# A minibinder at the surface of a nuclear transport factor 2 family protein

The target, a nuclear transport factor 2 family protein from Bacillales: MEHSFLEEHILHLEKRLMTYQAKELDELLASDFLEYGSSGNKYDKKAQLDAVSKINTNNHIRLTISDFNIKFLSDDIILATYQTYQHEENKKALRSSIWKLDDGNWQMVFHQGTPTVK

The starting minibinder, 70 residues long: MLEILAKYVPEDSEEFREIADFADRVQNSTLTMGEKIHLIADLLEALGKSDNPRAVLEEFKRRYEEILNQ

Co-folded model of the target and the binder:
């Protein structure tokens, strides 16, 4: 598989998660998923599913995603790194995710966001 | 987001647009997915339990302004 095709595939999966759809989160988050938020809080898969059920909405992504890159840590583990940019307030965050291939399906096991100092 | 917010705040109220703008700011911020969905879920829950949406908005603005400005 070409690296660029897999990279585009993982980017697509990241965007599916950003729609805040319960079925996307249930499908794409690993059972042991953990997120470290920019504010210093952490969230697991159950917390994510509980919260999304309350908002029950589809989200259209308006952030610019740039510098999206993947690195194989092993045959079945990928580190994804990228930036998100919010144009209205000129804010950036650095993002990292770890994806693991499980029975032919990539699932996110970890995500962290870090705000930048401009 | 406007459609969901209308279930909690009268659309003709003064504060409706302000609350919608705040929720939109959160949704389109650089916070992580978990941070966004929990903040919005908490906001909607607070609006549903209160008869004073202005007070809810001001509390959430105060609580989250620092994080949103990072």
């Amino acid at each position: 598989m070409e690296h660029s095709f897999l990279e585009e595939h993982i980017l697509h999966l990241e965007k599916r998660l950003m729609t805040y759809q319960a079925k996307e989160l249930d499908e794409l988050l690993a059972s042991d998923f953990l997120e470290y938020g920019s504010s210093g809080n952490k969230y697991d898969k159950k917390a994510q599913l509980d919260a999304v059920s309350k908002i029950n909405t589809n989200n259209h992504i308006r952030l610019t995603i740039s510098d999206f890159n993947i690195k194989f840590l092993s045959d079945d583990i990928i580190l994804a790194t990228y930036q998100t940019y919010q144009h209205e307030e000129n804010k950036k965050a650095l993002r990292s995710s770890i994806w693991k291939l499980d029975d032919g399906n990539w699932q996110m096991v970890f995500h962290q966001g870090t705000p930048t100092v401009k | 987001m406007l459609e969901i917010l209308a279930k909690y705040v009268p659309e003709d109220s003064e504060e409706f647009r302000e609350i919608a703008d705040f929720a939109d700011r959160v949704q389109n911020s650089t916070l992580t997915m978990g941070e966004k969905i929990h903040l919005i879920a908490d906001l909607l829950e607070a609006l549903g339990k209160s008869d004073n949406p202005r007070a809810v908005l001001e509390e959430f603005k105060r609580r989250y302004e620092e994080i949103l400005n990072q």

All structures and binding outcomes described here came from calculation, and none was measured.

The site spanned the target's strands, helices and loops. The binder's third helix began beside target Gly37, Ser38 and Ser39 and lay against target Tyr20, Tyr43, Ala51 and Ile55. The binder loop leading into that helix met target Arg95 and His111, while the second helix faced target Asn59, Arg62 and Glu89. Each candidate carried one substitution in the binder and was compared with the baseline, the best design up to that point.

## The front end of the third helix

We began with Lys36 to Glu, and predicted binding was reduced. The lysine had rested against target Tyr20, whereas the glutamate candidate could not be placed reliably on the target. Lysine offers an aromatic ring both a long hydrocarbon stem and a positive charge, so a shorter, acidic side chain may have been a poorer partner.

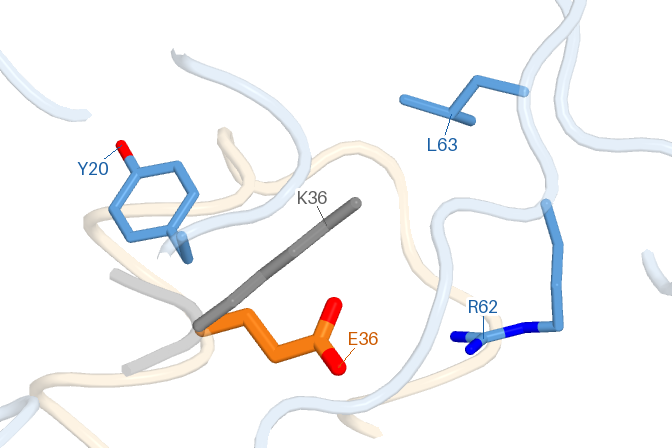
Lys36 to Glu near target Tyr20, Arg62 and Leu63, with the old side chain in gray, the new one in orange and target residues in blue. Each close-up shows one of several predicted models, with close polar atoms joined by dashes; the text follows the consensus of the predictions, so the two can differ.

Next door, binder Glu35 to Gln was strongly disfavored by the calculation. The glutamate had lain against target Gly37, Ser38 and Tyr43, hydrogen bonding to Ser39 and to the backbone of both serines. With glutamine, no dependable complex emerged. Since the two side chains are nearly the same shape, the result suggested that this target loop preferred a negatively charged acceptor.

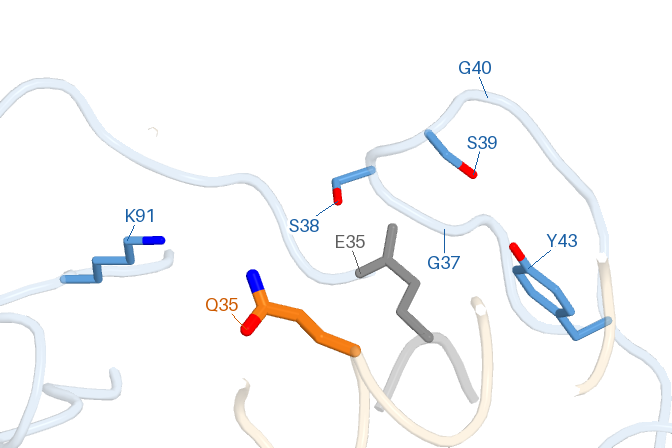
Binder Glu35 to Gln beside target Gly37, Ser38, Ser39 and Tyr43.

At the same position, Glu35 to His was predicted to be deleterious. The binder's placement became uncertain, leaving no new contacts to inspect. A rigid, mostly neutral imidazole probably could not reproduce the carboxylate's hydrogen bonds to the target's serine loop.

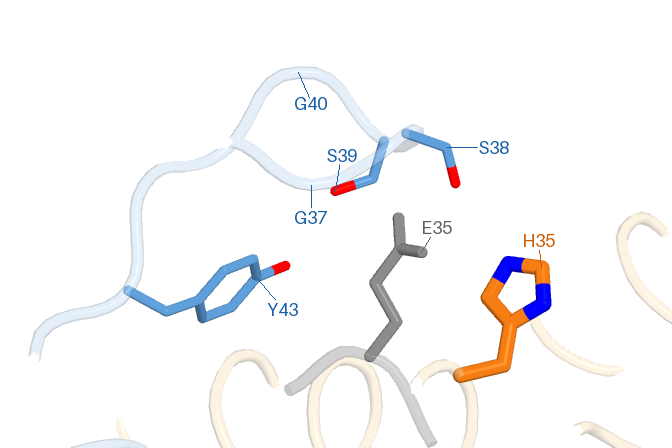
Binder Glu35 to His with target residues Gly37 through Gly40 and Tyr43.

With Ile37 to Glu, the modelled interaction got much weaker. Isoleucine had sat among target Tyr20, Gln48, Ala51 and Ile55, a largely nonpolar patch. The candidate had no well-defined bound position, plausibly because burying a carboxylate there would strip away its water without offering an opposite charge.

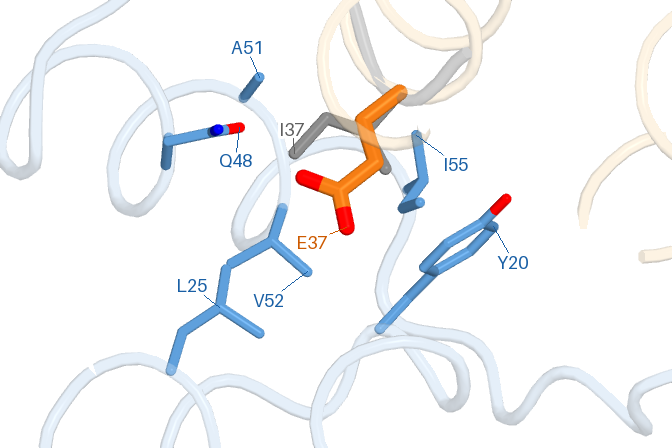
Ile37 to Glu, overlaid on the earlier pose, among target Tyr20, Gln48, Ala51 and Ile55.

## The connecting loop and the second helix

In the binder loop, Ser29 to Phe made the modelled interface deteriorate sharply. Serine had only grazed target Leu63 and Gln86, and the phenylalanine version gave no trustworthy arrangement. Such light contacts did not explain so large an effect, although the loop may have needed a small or polar residue to keep its shape.

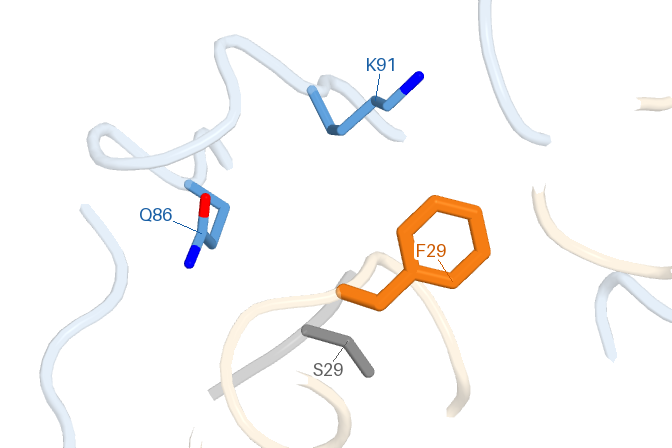
Ser29 to Phe, superimposed on the earlier pose, near target Gln86 and Lys91.

The calculation also disfavored Asp24 to Ser, in the second helix. Aspartate had formed a salt bridge with target Arg62, which a neutral serine cannot do. The new complex was too uncertain to interpret, but losing that charge pair was the likely cost.

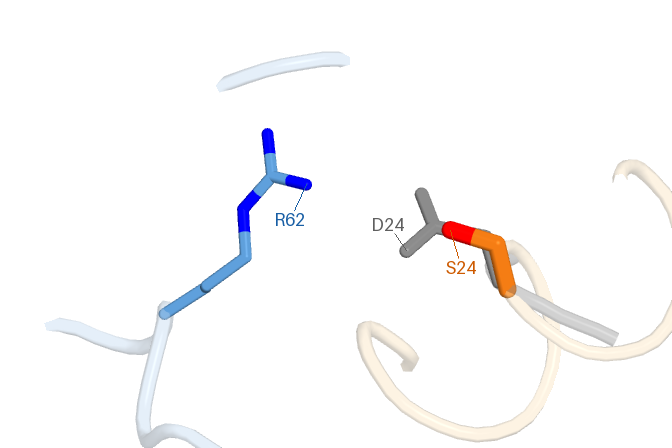
Asp24 to Ser opposite target Arg62.

## Along the third helix and its entry loop

His38 to Phe reduced predicted binding. Histidine had nestled against target Tyr43, Ala47 and Ala51 and made a hydrogen bond to the Ala47 backbone. Phenylalanine keeps a flat ring but has no nitrogen to make that bond, which may be why this candidate found no convincing fit.

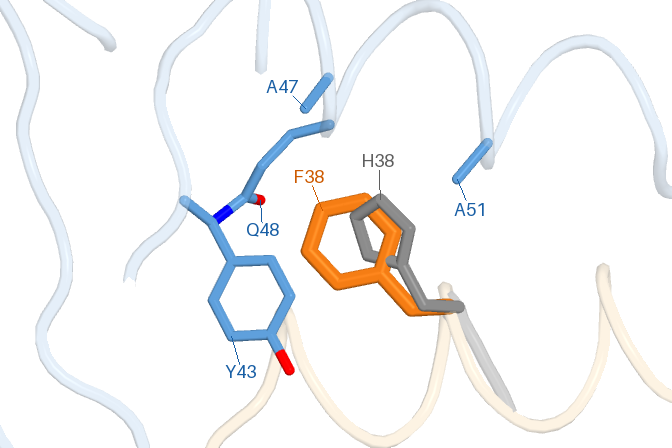
His38 to Phe among target Tyr43, Ala47, Gln48 and Ala51.

With Ile37 to Leu, the modelled interaction got stronger. Leucine kept the contacts with target Tyr20 and Ile55 and exchanged those with Gln48 and Ala51 for Val52. Elsewhere, binder Met33 gained a contact with target Leu29. Leucine is the same size as isoleucine but branches one carbon farther from the backbone, a shape that apparently suited this patch and is generally comfortable in a helix. This candidate replaced the starting design as the baseline.

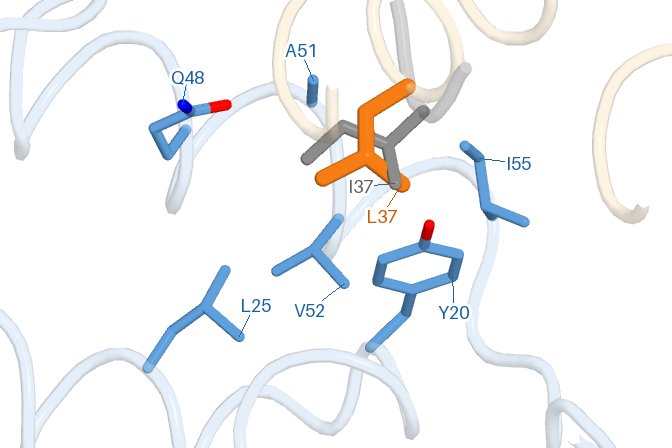
Ile37 to Leu surrounded by target Tyr20, Gln48, Ala51, Val52 and Ile55.

On that background, binder Glu35 to Arg was predicted to be highly deleterious. The glutamate had still been hydrogen bonded to target Ser38 and to the backbone of Ser38 and Ser39; with arginine, the binding geometry was unresolved. A long, positive hydrogen bond donor was presumably a poor match for a loop that had held an acceptor.

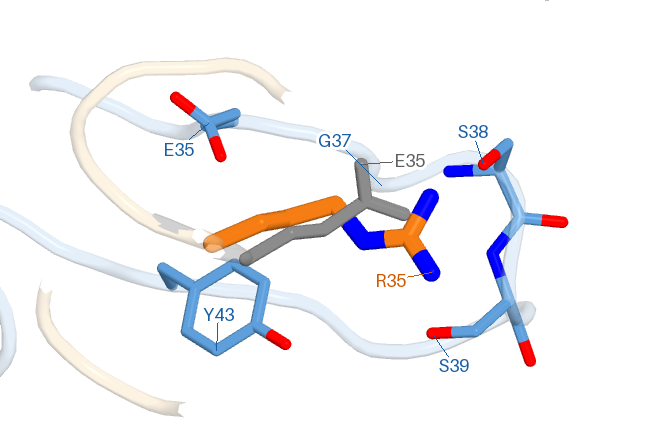
Binder Glu35 to Arg, overlaid on the earlier pose, near target Glu35, Ser38, Ser39 and Tyr43.

Farther along the helix, Ile40 to Trp greatly reduced predicted binding. Both side chains touched target Ile55. New contacts even appeared elsewhere, pairing binder Thr30 with target Tyr85, binder Met33 with target Phe33, and binder Tyr64 with target Glu89. These gains did not account for the outcome, though they may have reflected a binder shifted by the bulky indole.

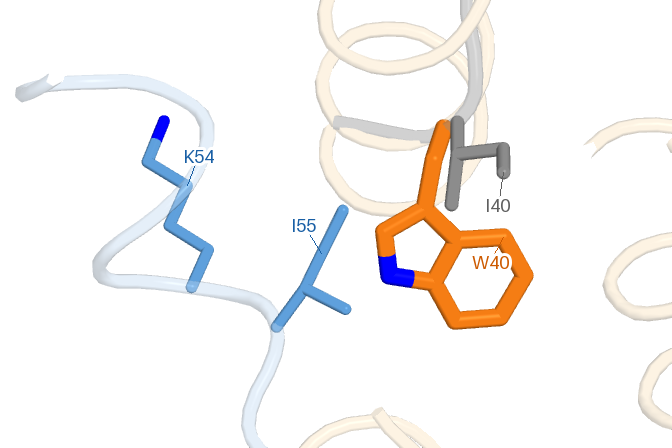
Ile40 to Trp next to target Lys54 and Ile55.

Back in the loop, Ser29 to Leu was heavily disfavored by the calculation. Where serine had brushed target Leu63 and Gln86, leucine left the binder without a reliable placement. An aliphatic and an aromatic replacement had now fared alike, pointing to added bulk or the lost hydroxyl as a possible cause.

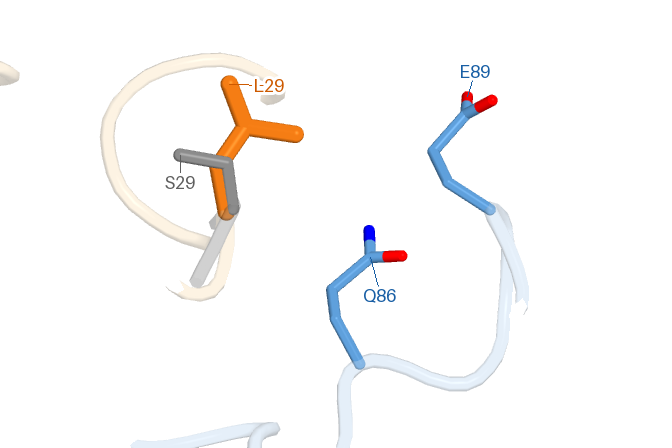
Ser29 to Leu near target Gln86 and Glu89.

For binder Glu35 to Tyr, the modelled interface deteriorated severely. The glutamate's hydrogen bonds to target Ser38 and Ser39 gave way to a complex that could not be modelled with confidence. Tyrosine has a hydroxyl, but it is uncharged and sits at the end of a large ring, probably in the wrong place for that loop.

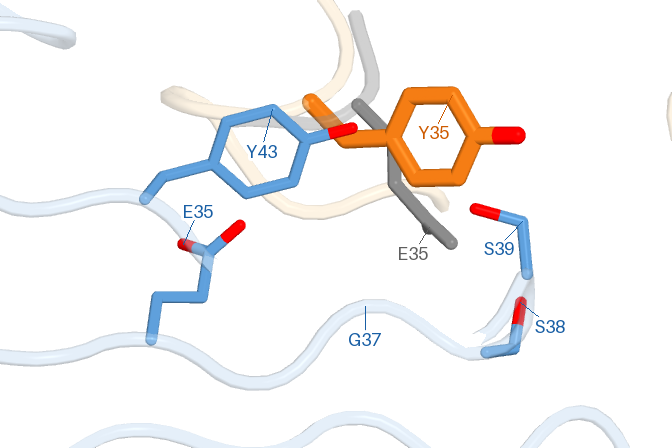
Binder Glu35 to Tyr, superimposed on the earlier pose, beside target Gly37, Ser38, Ser39 and Tyr43.

One residue earlier, Gly34 to Tyr made the modelled interaction far weaker. The glycine backbone had hydrogen bonded to target Glu35, and the tyrosine candidate had no clear docking position. Having no side chain likely let this end of the helix approach the target's strand closely, leaving little room for a ring.

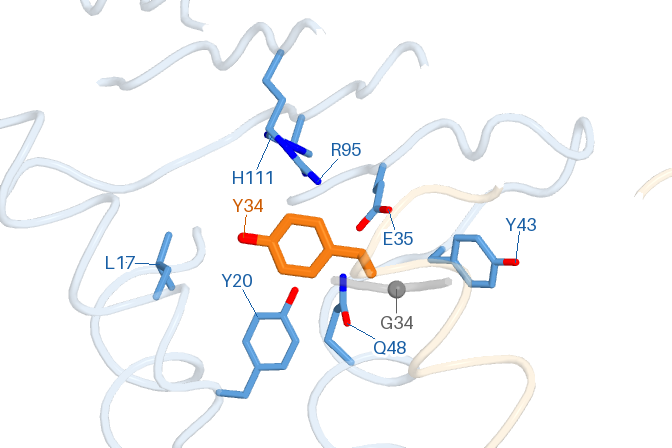
Gly34 to Tyr amid target Tyr20, Glu35, Tyr43, Arg95 and His111.

For binder Glu35 to Asp, predicted binding was improved. Aspartate retained the contact with target Gly37 and the hydrogen bonds to the backbone of Ser38 and Ser39. It leaned on target Ser39 in place of Ser38 and Tyr43, and its other hydrogen bonding moved from Ser38 to Ser39 and Tyr43. It also lay close to the target's own Glu35, a potentially repulsive pairing. The shorter side chain seemed to seat the carboxylate well enough to outweigh that cost, and Asp35 joined Leu37 in the baseline.

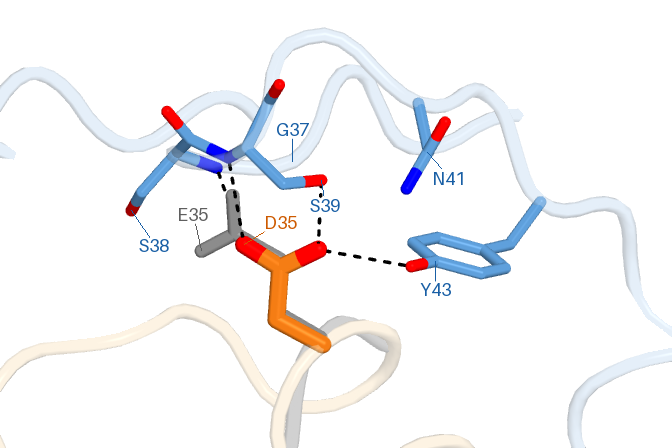
Binder Glu35 to Asp with target Gly37, Ser38, Ser39, Asn41 and Tyr43.

## The rim and the nonpolar patch

In the second helix, Asn28 to Gln was disfavored by the calculation. Asparagine had touched target Arg62 and hydrogen bonded to it. Glutamine stayed against Arg62 but bonded instead to the backbone of target His60 and Arg62. Meanwhile, binder Asp35 gained packing against target Tyr43, and binder Met33 lost its contact with target Gln48. The extra methylene may have redirected the amide at the expense of the overall fit.

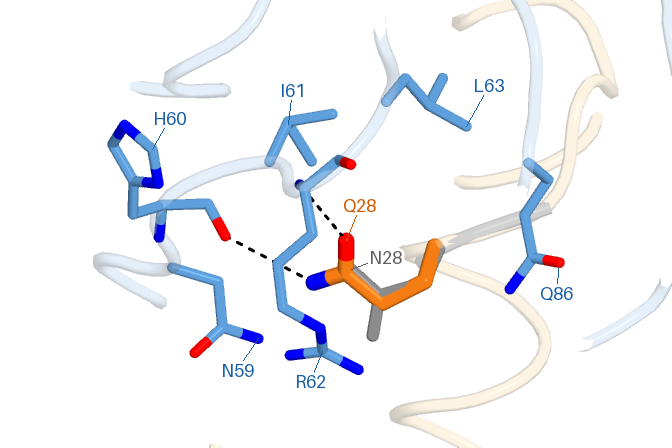
Asn28 to Gln alongside target Asn59, His60, Arg62 and Leu63.

Leu31 to Arg, in the loop, was predicted to be strongly deleterious. Leucine had hydrogen bonded to target Arg95 through its backbone, and the arginine candidate yielded no credible complex. Arginine could make the same backbone bond, so that contact alone offered no explanation. Perhaps leucine helped support the loop, or a positive charge was unwelcome near target Arg95.

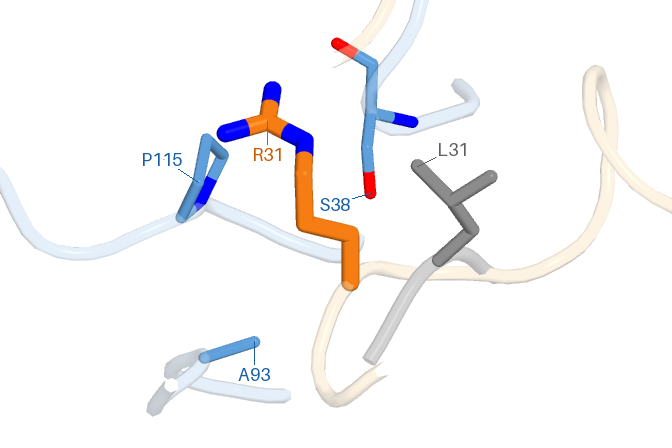
Leu31 to Arg, overlaid on the earlier pose, near target Ser38, Ala93 and Pro115.

With Leu37 to Trp, the modelled interface deteriorated greatly. Tryptophan still met target Tyr20 and Ile55 but reached Asn59 instead of Val52. Binder Lys36 lost its packing and hydrogen bond with target Tyr20, and binder Gln27 no longer rested on target Asn59. There were gains too: binder Met33 touched target Leu17, binder Asp35 packed against target Tyr43, and binder Glu45 formed a salt bridge with target Lys54. The indole appeared too large to fit without rearranging its neighbors.

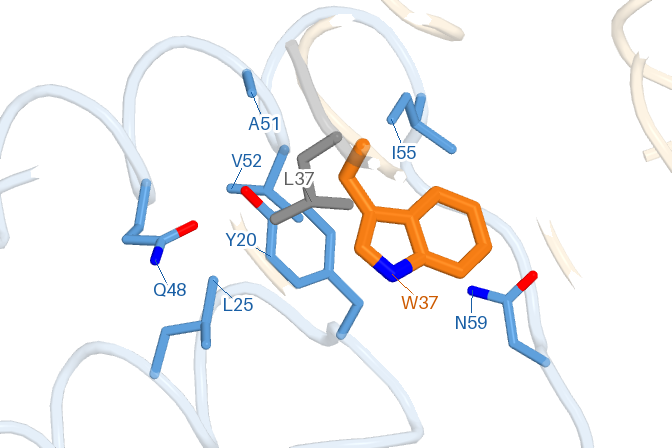
Leu37 to Trp among target Tyr20, Val52, Ile55 and Asn59.

At the binder's C terminus, Gln70 to Asp was predicted to be about neutral. Glutamine had touched target Pro115, whereas aspartate made no consistent contact, and the hydrogen bond from binder Gln27 to target Asn59 also disappeared. Those interactions seemed to contribute little. The baseline kept Gln70.

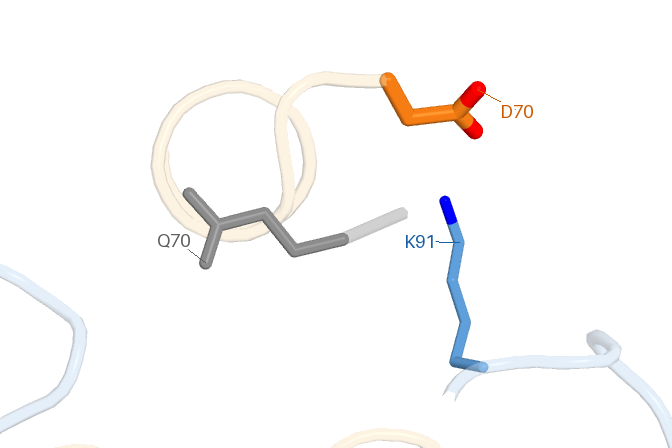
Gln70 to Asp near target Lys91, with the old binder superimposed on the new pose.

Leu37 to Phe made the modelled interaction much weaker. The ring kept leucine's partners, target Tyr20, Val52 and Ile55, and added Ala51. In the second helix, however, binder Gln27 lost its packing and hydrogen bond with target Asn59, and binder Asn28 lost its hydrogen bond to target Arg62. As with tryptophan, accommodating a rigid ring may have disturbed the fit elsewhere.

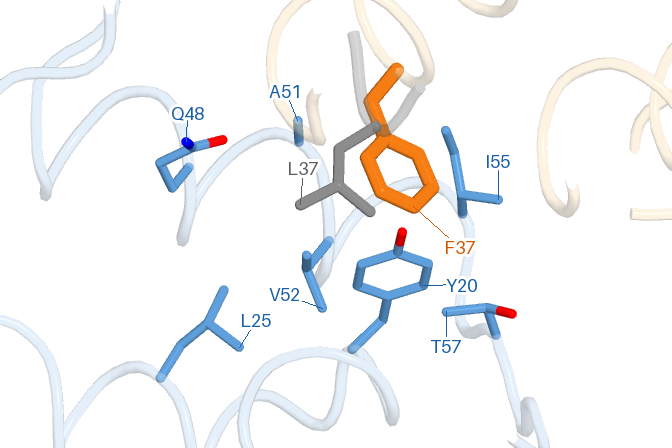
Leu37 to Phe among target Tyr20, Ala51, Val52 and Ile55.

## The interface as a whole

The best design of the series combined Ile37 to Leu with Glu35 to Asp, and its predicted binding was greatly improved over the start.

Its sequence: MLEILAKYVPEDSEEFREIADFADRVQNSTLTMGDKLHLIADLLEALGKSDNPRAVLEEFKRRYEEILNQ

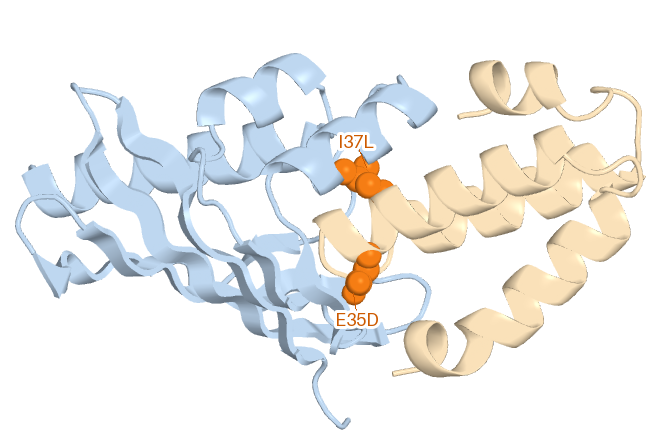
The whole final complex, with the target in pale blue, the binder in pale orange and the side chains that differ from the start, Asp35 and Leu37, as orange spheres.

The predictions favored a closely fitted third helix. At binder position 35, they called for a carboxylate facing target Ser38 and Ser39, with aspartate ahead of glutamate and every neutral or positive replacement behind. At position 37, they preferred a medium aliphatic side chain against target Tyr20, Val52 and Ile55, with leucine ahead of isoleucine and glutamate or aromatic rings far behind.

Around those positions, where fewer alternatives were tried, the calculation favored keeping binder Gly34 for close approach, Lys36 against target Tyr20, His38 for its hydrogen bond to the target Ala47 backbone, and Ile40 against target Ile55. It also preferred the short, polar binder residues Asp24 and Asn28 facing target Arg62, and Ser29 and Leu31 in the binder loop, while position 70 tolerated a change. The substitutions to avoid, by these predictions, were those that added bulk at binder positions 29, 34, 37 or 40, introduced charge at 31 or 37, or gave up the existing charge at 24, 35 or 36.